Designing an antibody Fv against a bacterial ArsR family regulator

The target is a bacterial DNA-binding transcriptional regulator of the ArsR family.

Target sequence, whose residues are written without a prefix: MSAEKYKDSAAVFRAFSDVKRIHIIGMLRRGERCACEILAELEISQPTLSHHMKILCDSGIVLPRKEGKWTHYSISPEGVRHAGNLLKELTDKDA

Starting Fv, with heavy (H:) and light (L:) chains each numbered sequentially: VH: EVQLVQSGAEVKKPGASVKVSCKASGYTYKYNFFYWVRQAPGQGLEWIGEIDTSNSKPNFNEKFKSRATLTVDTSTSTAYLELSSLRSEDTAVYYCARMTQEYYWGQGTLVTVSS VL: DIQMTQSPSSLSASVGDRVTITCKASQNIYNNVAWFQQKPGKAPKGLIRSASILLSGVPSRFSGSGSGTDFTLTISSLQPEDFATYYCQQFNSDGLTFGQGTKVEIK

Co-folded model of the target and the binder:
Amino acid sequence: MSAEKYKDSAAVFRAFSDVKRIHIIGMLRRGERCACEILAELEISQPTLSHHMKILCDSGIVLPRKEGKWTHYSISPEGVRHAGNLLKELTDKDA
Amino acid sequence: EVQLVQSGAEVKKPGASVKVSCKASGYTYKYNFFYWVRQAPGQGLEWIGEIDTSNSKPNFNEKFKSRATLTVDTSTSTAYLELSSLRSEDTAVYYCARMTQEYYWGQGTLVTVSS
Amino acid sequence: DIQMTQSPSSLSASVGDRVTITCKASQNIYNNVAWFQQKPGKAPKGLIRSASILLSGVPSRFSGSGSGTDFTLTISSLQPEDFATYYCQQFNSDGLTFGQGTKVEIK
Repeated sequence: MSAEKYKDSAAVFRAFSDVKRIHIIGMLRRGERCACEILAELEISQPTLSHHMKILCDSGIVLPRKEGKWTHYSISPEGVRHAGNLLKELTDKDA
Repeated sequence: EVQLVQSGAEVKKPGASVKVSCKASGYTYKYNFFYWVRQAPGQGLEWIGEIDTSNSKPNFNEKFKSRATLTVDTSTSTAYLELSSLRSEDTAVYYCARMTQEYYWGQGTLVTVSS
Repeated sequence: DIQMTQSPSSLSASVGDRVTITCKASQNIYNNVAWFQQKPGKAPKGLIRSASILLSGVPSRFSGSGSGTDFTLTISSLQPEDFATYYCQQFNSDGLTFGQGTKVEIK
């Protein structure tokens, strides 16, 4: 397994390694949210939210959608499928 | 804009194999799956399987698992479905699709299995 | 396996009618539902993802709602080009499951 594959794998799980990011994921399970709605519910600064959303989007777990001046976020079904398969691959088998 | 272009129609005899290609253009996301779905004449849509292009790992509908092979060539952005041990019941239009923030479907490939 | 049951199997409607199609999942799938339109001889066309998110280029007369197990596709004012077969699809866990389809025909 190449060093890039290890880095990609770690990036996936970094999405889940922070209480705020888990909270954001929980909000997005109910549907797409704009950055404004996430800011209001978490009571965090916009730069702090941008940091978390970059990590979530880079992991592939969250997809951004720009609409006017606001970015909207949703759970990526494909990102979630990839992460679940990756967890099984890393922990379940001799491969 | 993403476009999915599939290979042409095929006529096969029972017991043969068929390989359908699906070439994608216009790439947008870190993780991309190709989904394979078929539709027999007069019937609904049936999922065959999917393949994750980031690691070439497939996942199958149990109905097809023993007969289907999914591969991807990342250098050409082309996915392949191979279905073996064909029967008349496999006569269908075979579609590839991508389903992210937008949904894209290939034009379909008619596979006719006749005795 | 997660089963998706559509109602009705077919319906007849006139241009301008409000059309409602329902889809019931055999277990909780949260909002992991998509809706597709298919005309004869054509590939399916995506309408709605994540239960309620309208895909690009889809007319605003289409809308989706629901969560959990009960989902609805609504066409607020049926147009001549909307006569087609409609499918719901779950995208929750391993695999994809389609409903059996609902054919919308001219009355």

Every structure and every gain or loss described here comes from computation, not from measured binding.

What happens when H:Y31→R in CDR-H1 is combined with H:S54→P in CDR-H2? The result is a large predicted loss against the starting design, which remains the reference. There, H:Y31 rests against the target's G60 and H82, and H:S54 hydrogen-bonds to H82. The variant cannot be placed reliably on the target. Removing the ring or constraining the loop with proline could each be responsible.

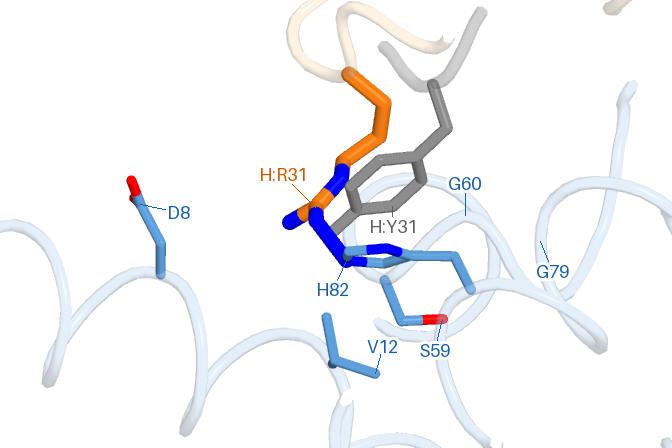
The site of H:Y31→R, with the old side chain in gray, the new one in orange and target residues, including G60 and H82, in blue. Each close-up shows one of several predicted models, with close polar atoms joined by dashes; only those that persist from model to model count as bonds in the text.

How does H:Y31→Q fare on its own? It gives a predicted loss. Glutamine can form hydrogen bonds but has no flat ring to lay against G60 and H82. That explanation is tentative, because this variant also lacks a dependable pose.

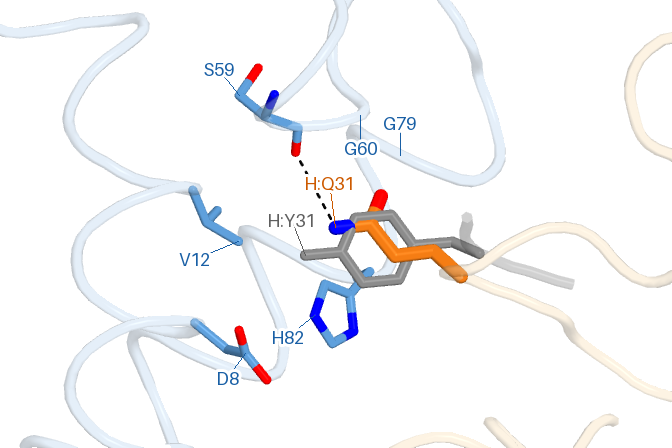
H:Y31→Q, shown with target residues V12, G60 and H82.

What about H:T100→N in CDR-H3 together with L:Y30→G in CDR-L1? This pair brings a predicted gain and becomes the reference. H:T100 only grazed E78, whereas asparagine lies against it and hydrogen-bonds to its backbone and to S76. Glycine gives up the bond from L:Y30 to R29 and makes no lasting contact. The amide's new bonds are a plausible source of the gain, but neither mutation is tested alone.

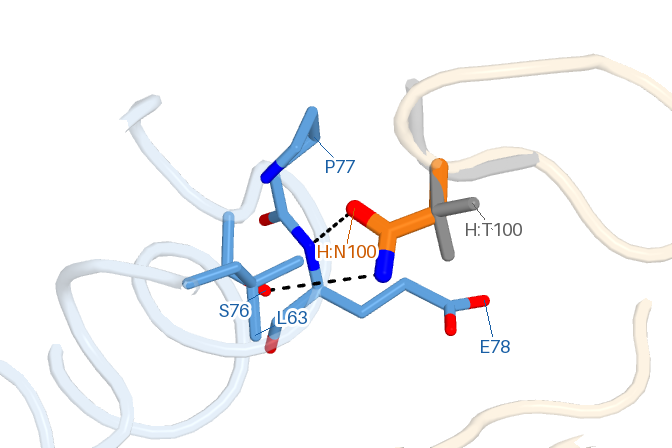
H:T100→N near target residues S76 and E78, with the old binder laid onto the new pose.

Does H:Y31→F, which removes only a hydroxyl, make a difference? It does, producing a predicted loss. The ring still meets V12, G60 and H82 but no longer G79, and H:N100 loses its bond to the E78 backbone. The hydroxyl may help seat both loops against this stretch of the target.

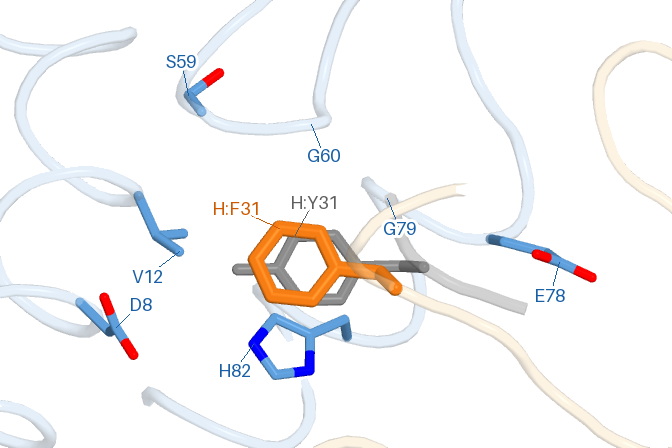
H:Y31→F among target residues V12, G60, G79 and H82.

One position along CDR-H1, what does H:N32→R do? A predicted gain follows, and this variant is the new reference. Asparagine hardly reached E78. Arginine forms a salt bridge with D8, hydrogen-bonds to the S59 backbone, and both bonds to and lies against H82, while its own backbone bonds to E78. Its length appears to let it tie several parts of the target together.

The pose shifts as well. H:N55 gains a hydrogen bond to E89, H:Q101 gains one to the P64 backbone, and H:N100 settles against L63. Meanwhile H:Y29 leaves L63, and H:Y31 leaves G60 and G79.

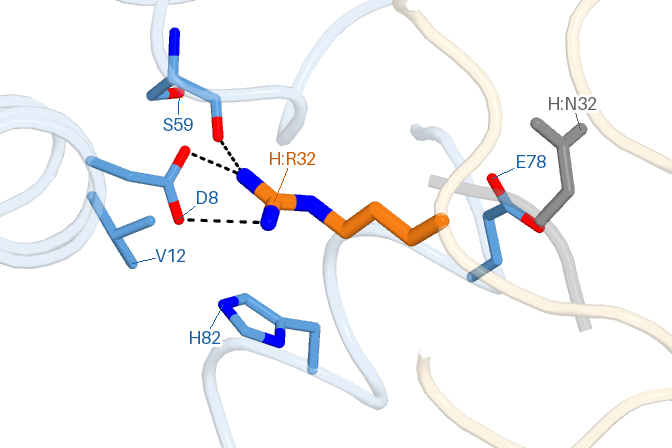
H:N32→R with target residues D8, S59, E78 and H82.

Is the positive charge kept by H:R32→K equivalent? No, the variant shows a large predicted loss. Lysine retains the backbone bond to E78 and rests against that residue, but the links to D8, S59 and H82 disappear. Its compact amino tip probably cannot replace arginine's broad, flat guanidinium group.

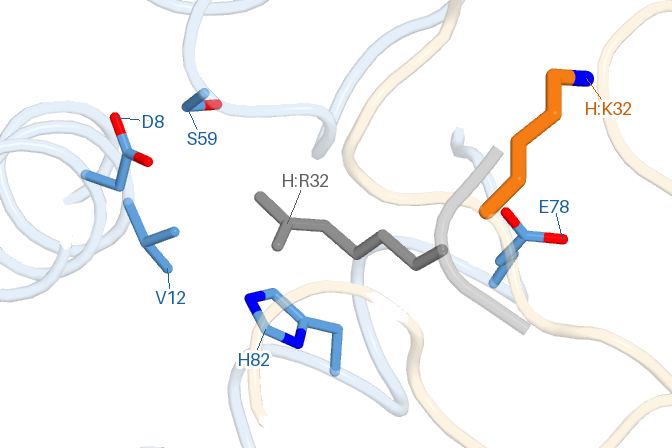
H:R32→K with target residues D8, S59, E78 and H82.

In CDR-L3, what comes of enlarging a ring through L:F91→W? The predicted loss is large. Phenylalanine sits against P77, E78 and R81, while tryptophan keeps only P77 and R81. The double ring may be too bulky to sit well here, though the contacts alone do not account for so steep a drop.

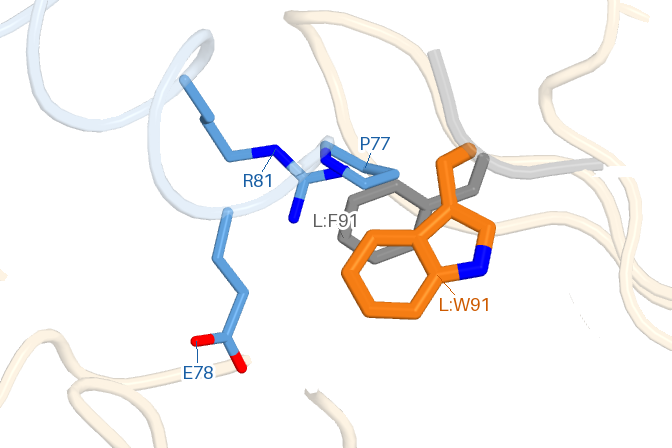
L:F91→W beside target residues P77, E78 and R81.

What if H:R32→Y puts an aromatic side chain in CDR-H1? The prediction is essentially unchanged, and the reference keeps arginine. Tyrosine lacks the D8 salt bridge but preserves the bonds to the S59 backbone and E78, and lies against E78, G79 and H82. H:Y35 also gains a bond to R81. Taken with lysine, this suggests that reaching S59 and covering H82 matter more than charge.

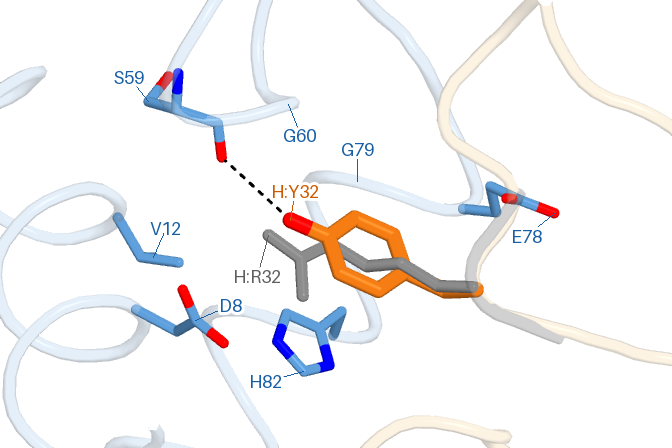
H:R32→Y with target residues S59, E78, G79 and H82.

How does a charge reversal in the framework, L:R49→D, turn out? It leads to a large predicted loss. Arginine hydrogen-bonded to S74, whereas aspartate forms a salt bridge with the target's R30 in a different pose. The new charge pair apparently does not make up for leaving the earlier arrangement.

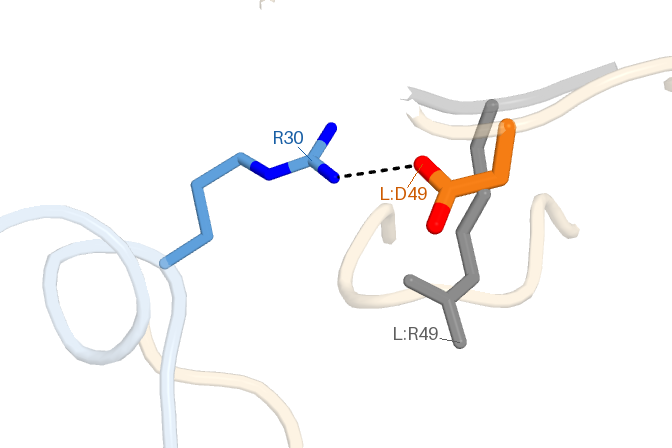
L:R49→D and target residue R30, with the old binder laid onto the new pose.

What is the effect of H:Y35→H in CDR-H1 plus L:L96→R in CDR-L3? Together they cause a large predicted loss, and no trustworthy pose emerges. In the reference, H:Y35 hydrogen-bonds to E78 and L:L96 just brushes R81. Histidine may be too short for that bond, and arginine may repel R81, but the two effects cannot be separated.

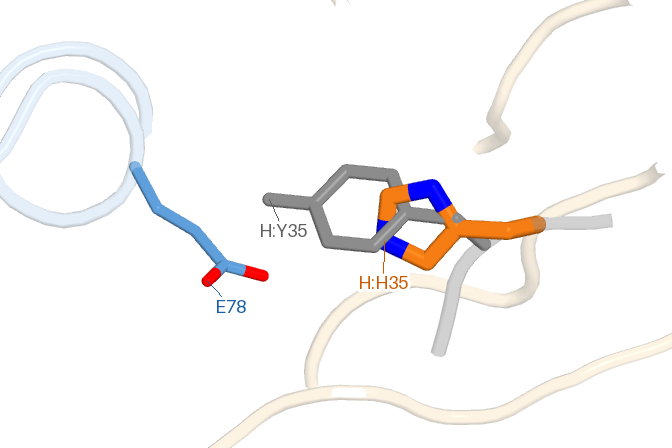
H:Y35→H, shown with target residue E78.

With H:R32 now beside it, how does H:Y31→F behave? This time it incurs a large predicted loss. Either ring makes only glancing contact with E78, and the variant even adds packing of H:K57 against E89 and H:Q101 against L63. The contacts do not explain this result.

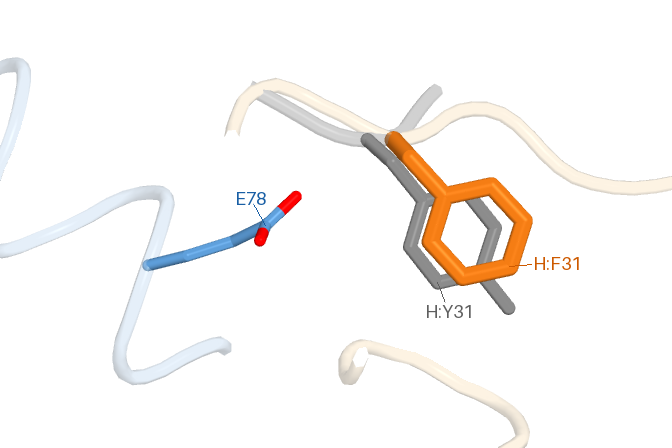
H:Y31→F, shown with target residue E78.

What follows when H:Q101→I makes CDR-H3 more hydrophobic? The outcome is a large predicted loss. Glutamine hydrogen-bonded to the P64 backbone, and the variant's placement is too uncertain to read. Isoleucine's branched side chain cannot form hydrogen bonds, so it may be a poor partner for this exposed piece of backbone.

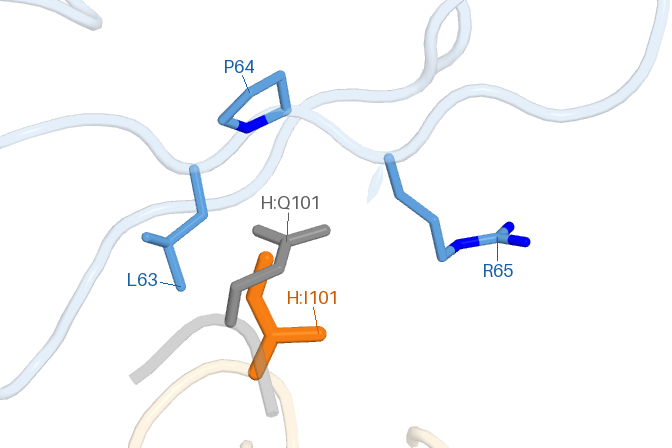
H:Q101→I with target residues L63, P64 and R65.

And what follows when H:N55→L makes CDR-H2 more hydrophobic? It yields a predicted gain and is carried into the reference. Asparagine touched and hydrogen-bonded to E89. Leucine instead nestles against H82, N85 and L86 on the same helix, and H:D52 gains a bond to N85. Burying this surface is probably worth more than a polar bond for which water competes.

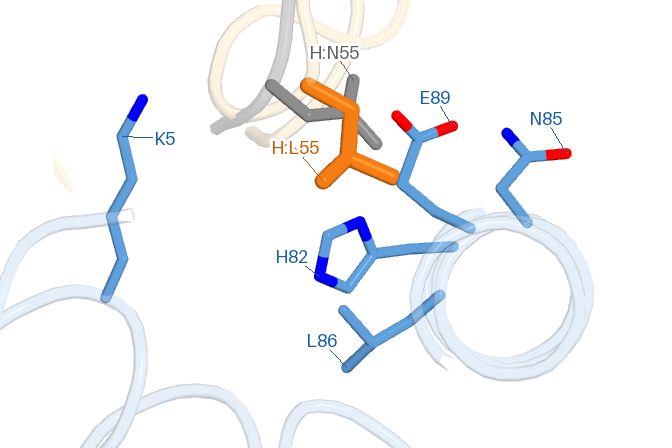
H:N55→L with target residues H82, N85, L86 and E89.

How does another nonpolar residue, introduced by H:L55→P, compare? It registers a predicted loss. Proline touches N85 and E89 but not H82 or L86. Although the H:S54 backbone gains a bond to H82, H:R32 loses its bond to the S59 backbone. Proline's short, rigid ring likely covers the helix less well and may disturb the neighboring loop.

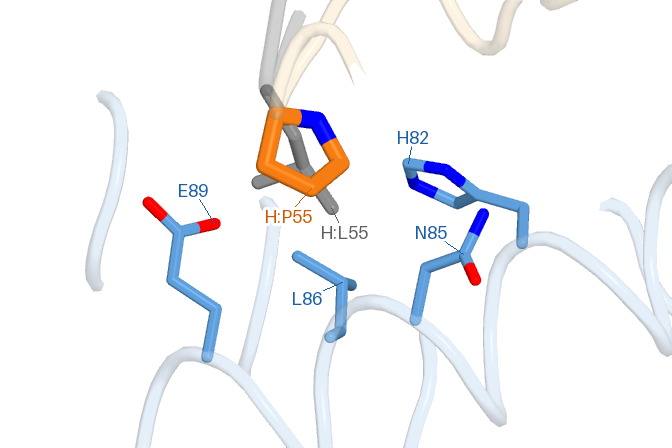
H:L55→P with target residues H82, N85, L86 and E89.

What if the reversion H:R32→N is paired with L:F91→Y? A large predicted loss results. Asparagine holds none of arginine's contacts, and tyrosine only skims R81 where phenylalanine met P77, E78 and R81. H:Y31 and H:S54 pick up contacts with H82, but H:D52 stops packing there, H:N100 leaves L63 and L:R49 loses its bond to S74. The earlier gain from arginine suggests the reversion contributes, while tyrosine's share is unknown.

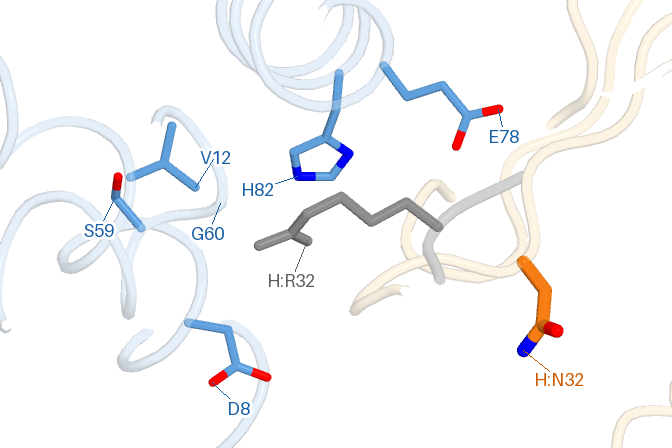
H:R32→N with target residues D8, S59, E78 and H82.

Where does a smaller side chain, from L:F91→V, leave the design? It stays about level in the prediction, so the reference keeps phenylalanine. Valine contacts P77 and R81 but not E78, while H:K30 gains a hydrogen bond to the C57 backbone and a salt bridge with D58, which may compensate. Since valine and tryptophan both give up E78, bulk seems the likelier cause of tryptophan's loss.

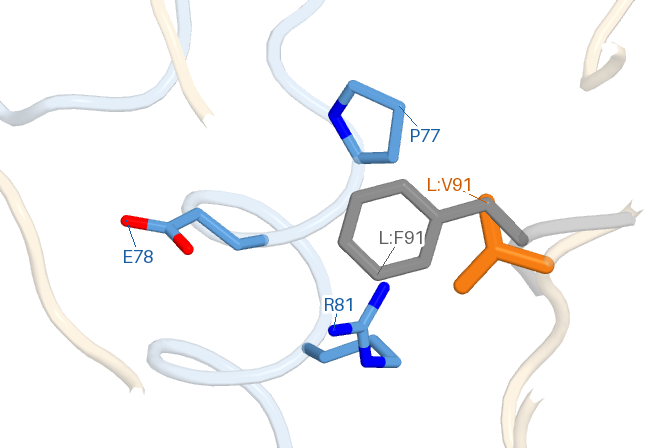
L:F91→V beside target residues P77, E78 and R81.

The best design overall carries H:N32→R, H:N55→L, H:T100→N and L:Y30→G. It represents a large predicted gain over the start, and its interface is modelled with confidence.

Final sequence: VH: EVQLVQSGAEVKKPGASVKVSCKASGYTYKYRFFYWVRQAPGQGLEWIGEIDTSLSKPNFNEKFKSRATLTVDTSTSTAYLELSSLRSEDTAVYYCARMNQEYYWGQGTLVTVSS VL: DIQMTQSPSSLSASVGDRVTITCKASQNIGNNVAWFQQKPGKAPKGLIRSASILLSGVPSRFSGSGSGTDFTLTISSLQPEDFATYYCQQFNSDGLTFGQGTKVEIK

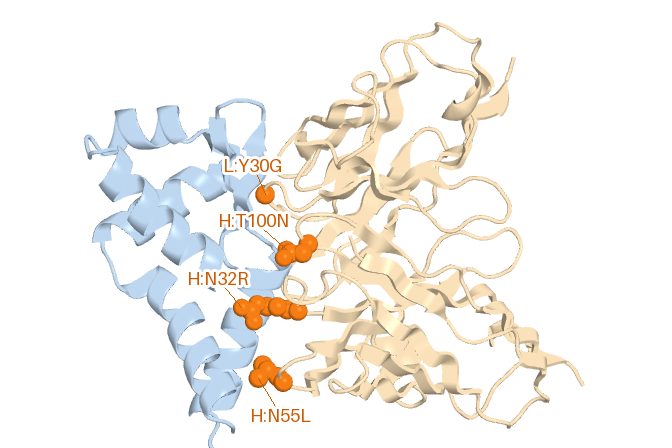
The whole final complex, with the target in pale blue, the binder in pale orange and the side chains that differ from the start as orange spheres.

What, then, does this target want from a binder? The predictions favor an interface centered on the helix bearing P77, E78, R81, H82, N85 and L86. At H:32 they favor a long side chain with a flat end, arginine or tyrosine, that covers H82 and reaches the S59 backbone. At H:55 they favor leucine against H82, N85 and L86, and at L:91 a nonpolar residue such as phenylalanine or valine against P77 and R81.

Around this packing, the favored design places polar partners: H:N100 for S76, H:Q101 for the P64 backbone, L:R49 for S74, H:Y35 for E78, H:E50 for R81, and H:D52 for H82 and N85. The evidence for H:N100 and H:Y35 comes from paired mutations. H:E50, H:D52 and the H:F33 ring, which lies across E78, R81 and H82, are supported only by their modelled contacts.

The predictions also favor keeping H:Y31, even where it makes little contact. They argue against lysine or asparagine at H:32, proline at H:55, isoleucine at H:101, tryptophan at L:91 and aspartate at L:49. Matching a charge or adding hydrophobic surface seems to help only when the side chain's shape and reach suit the site.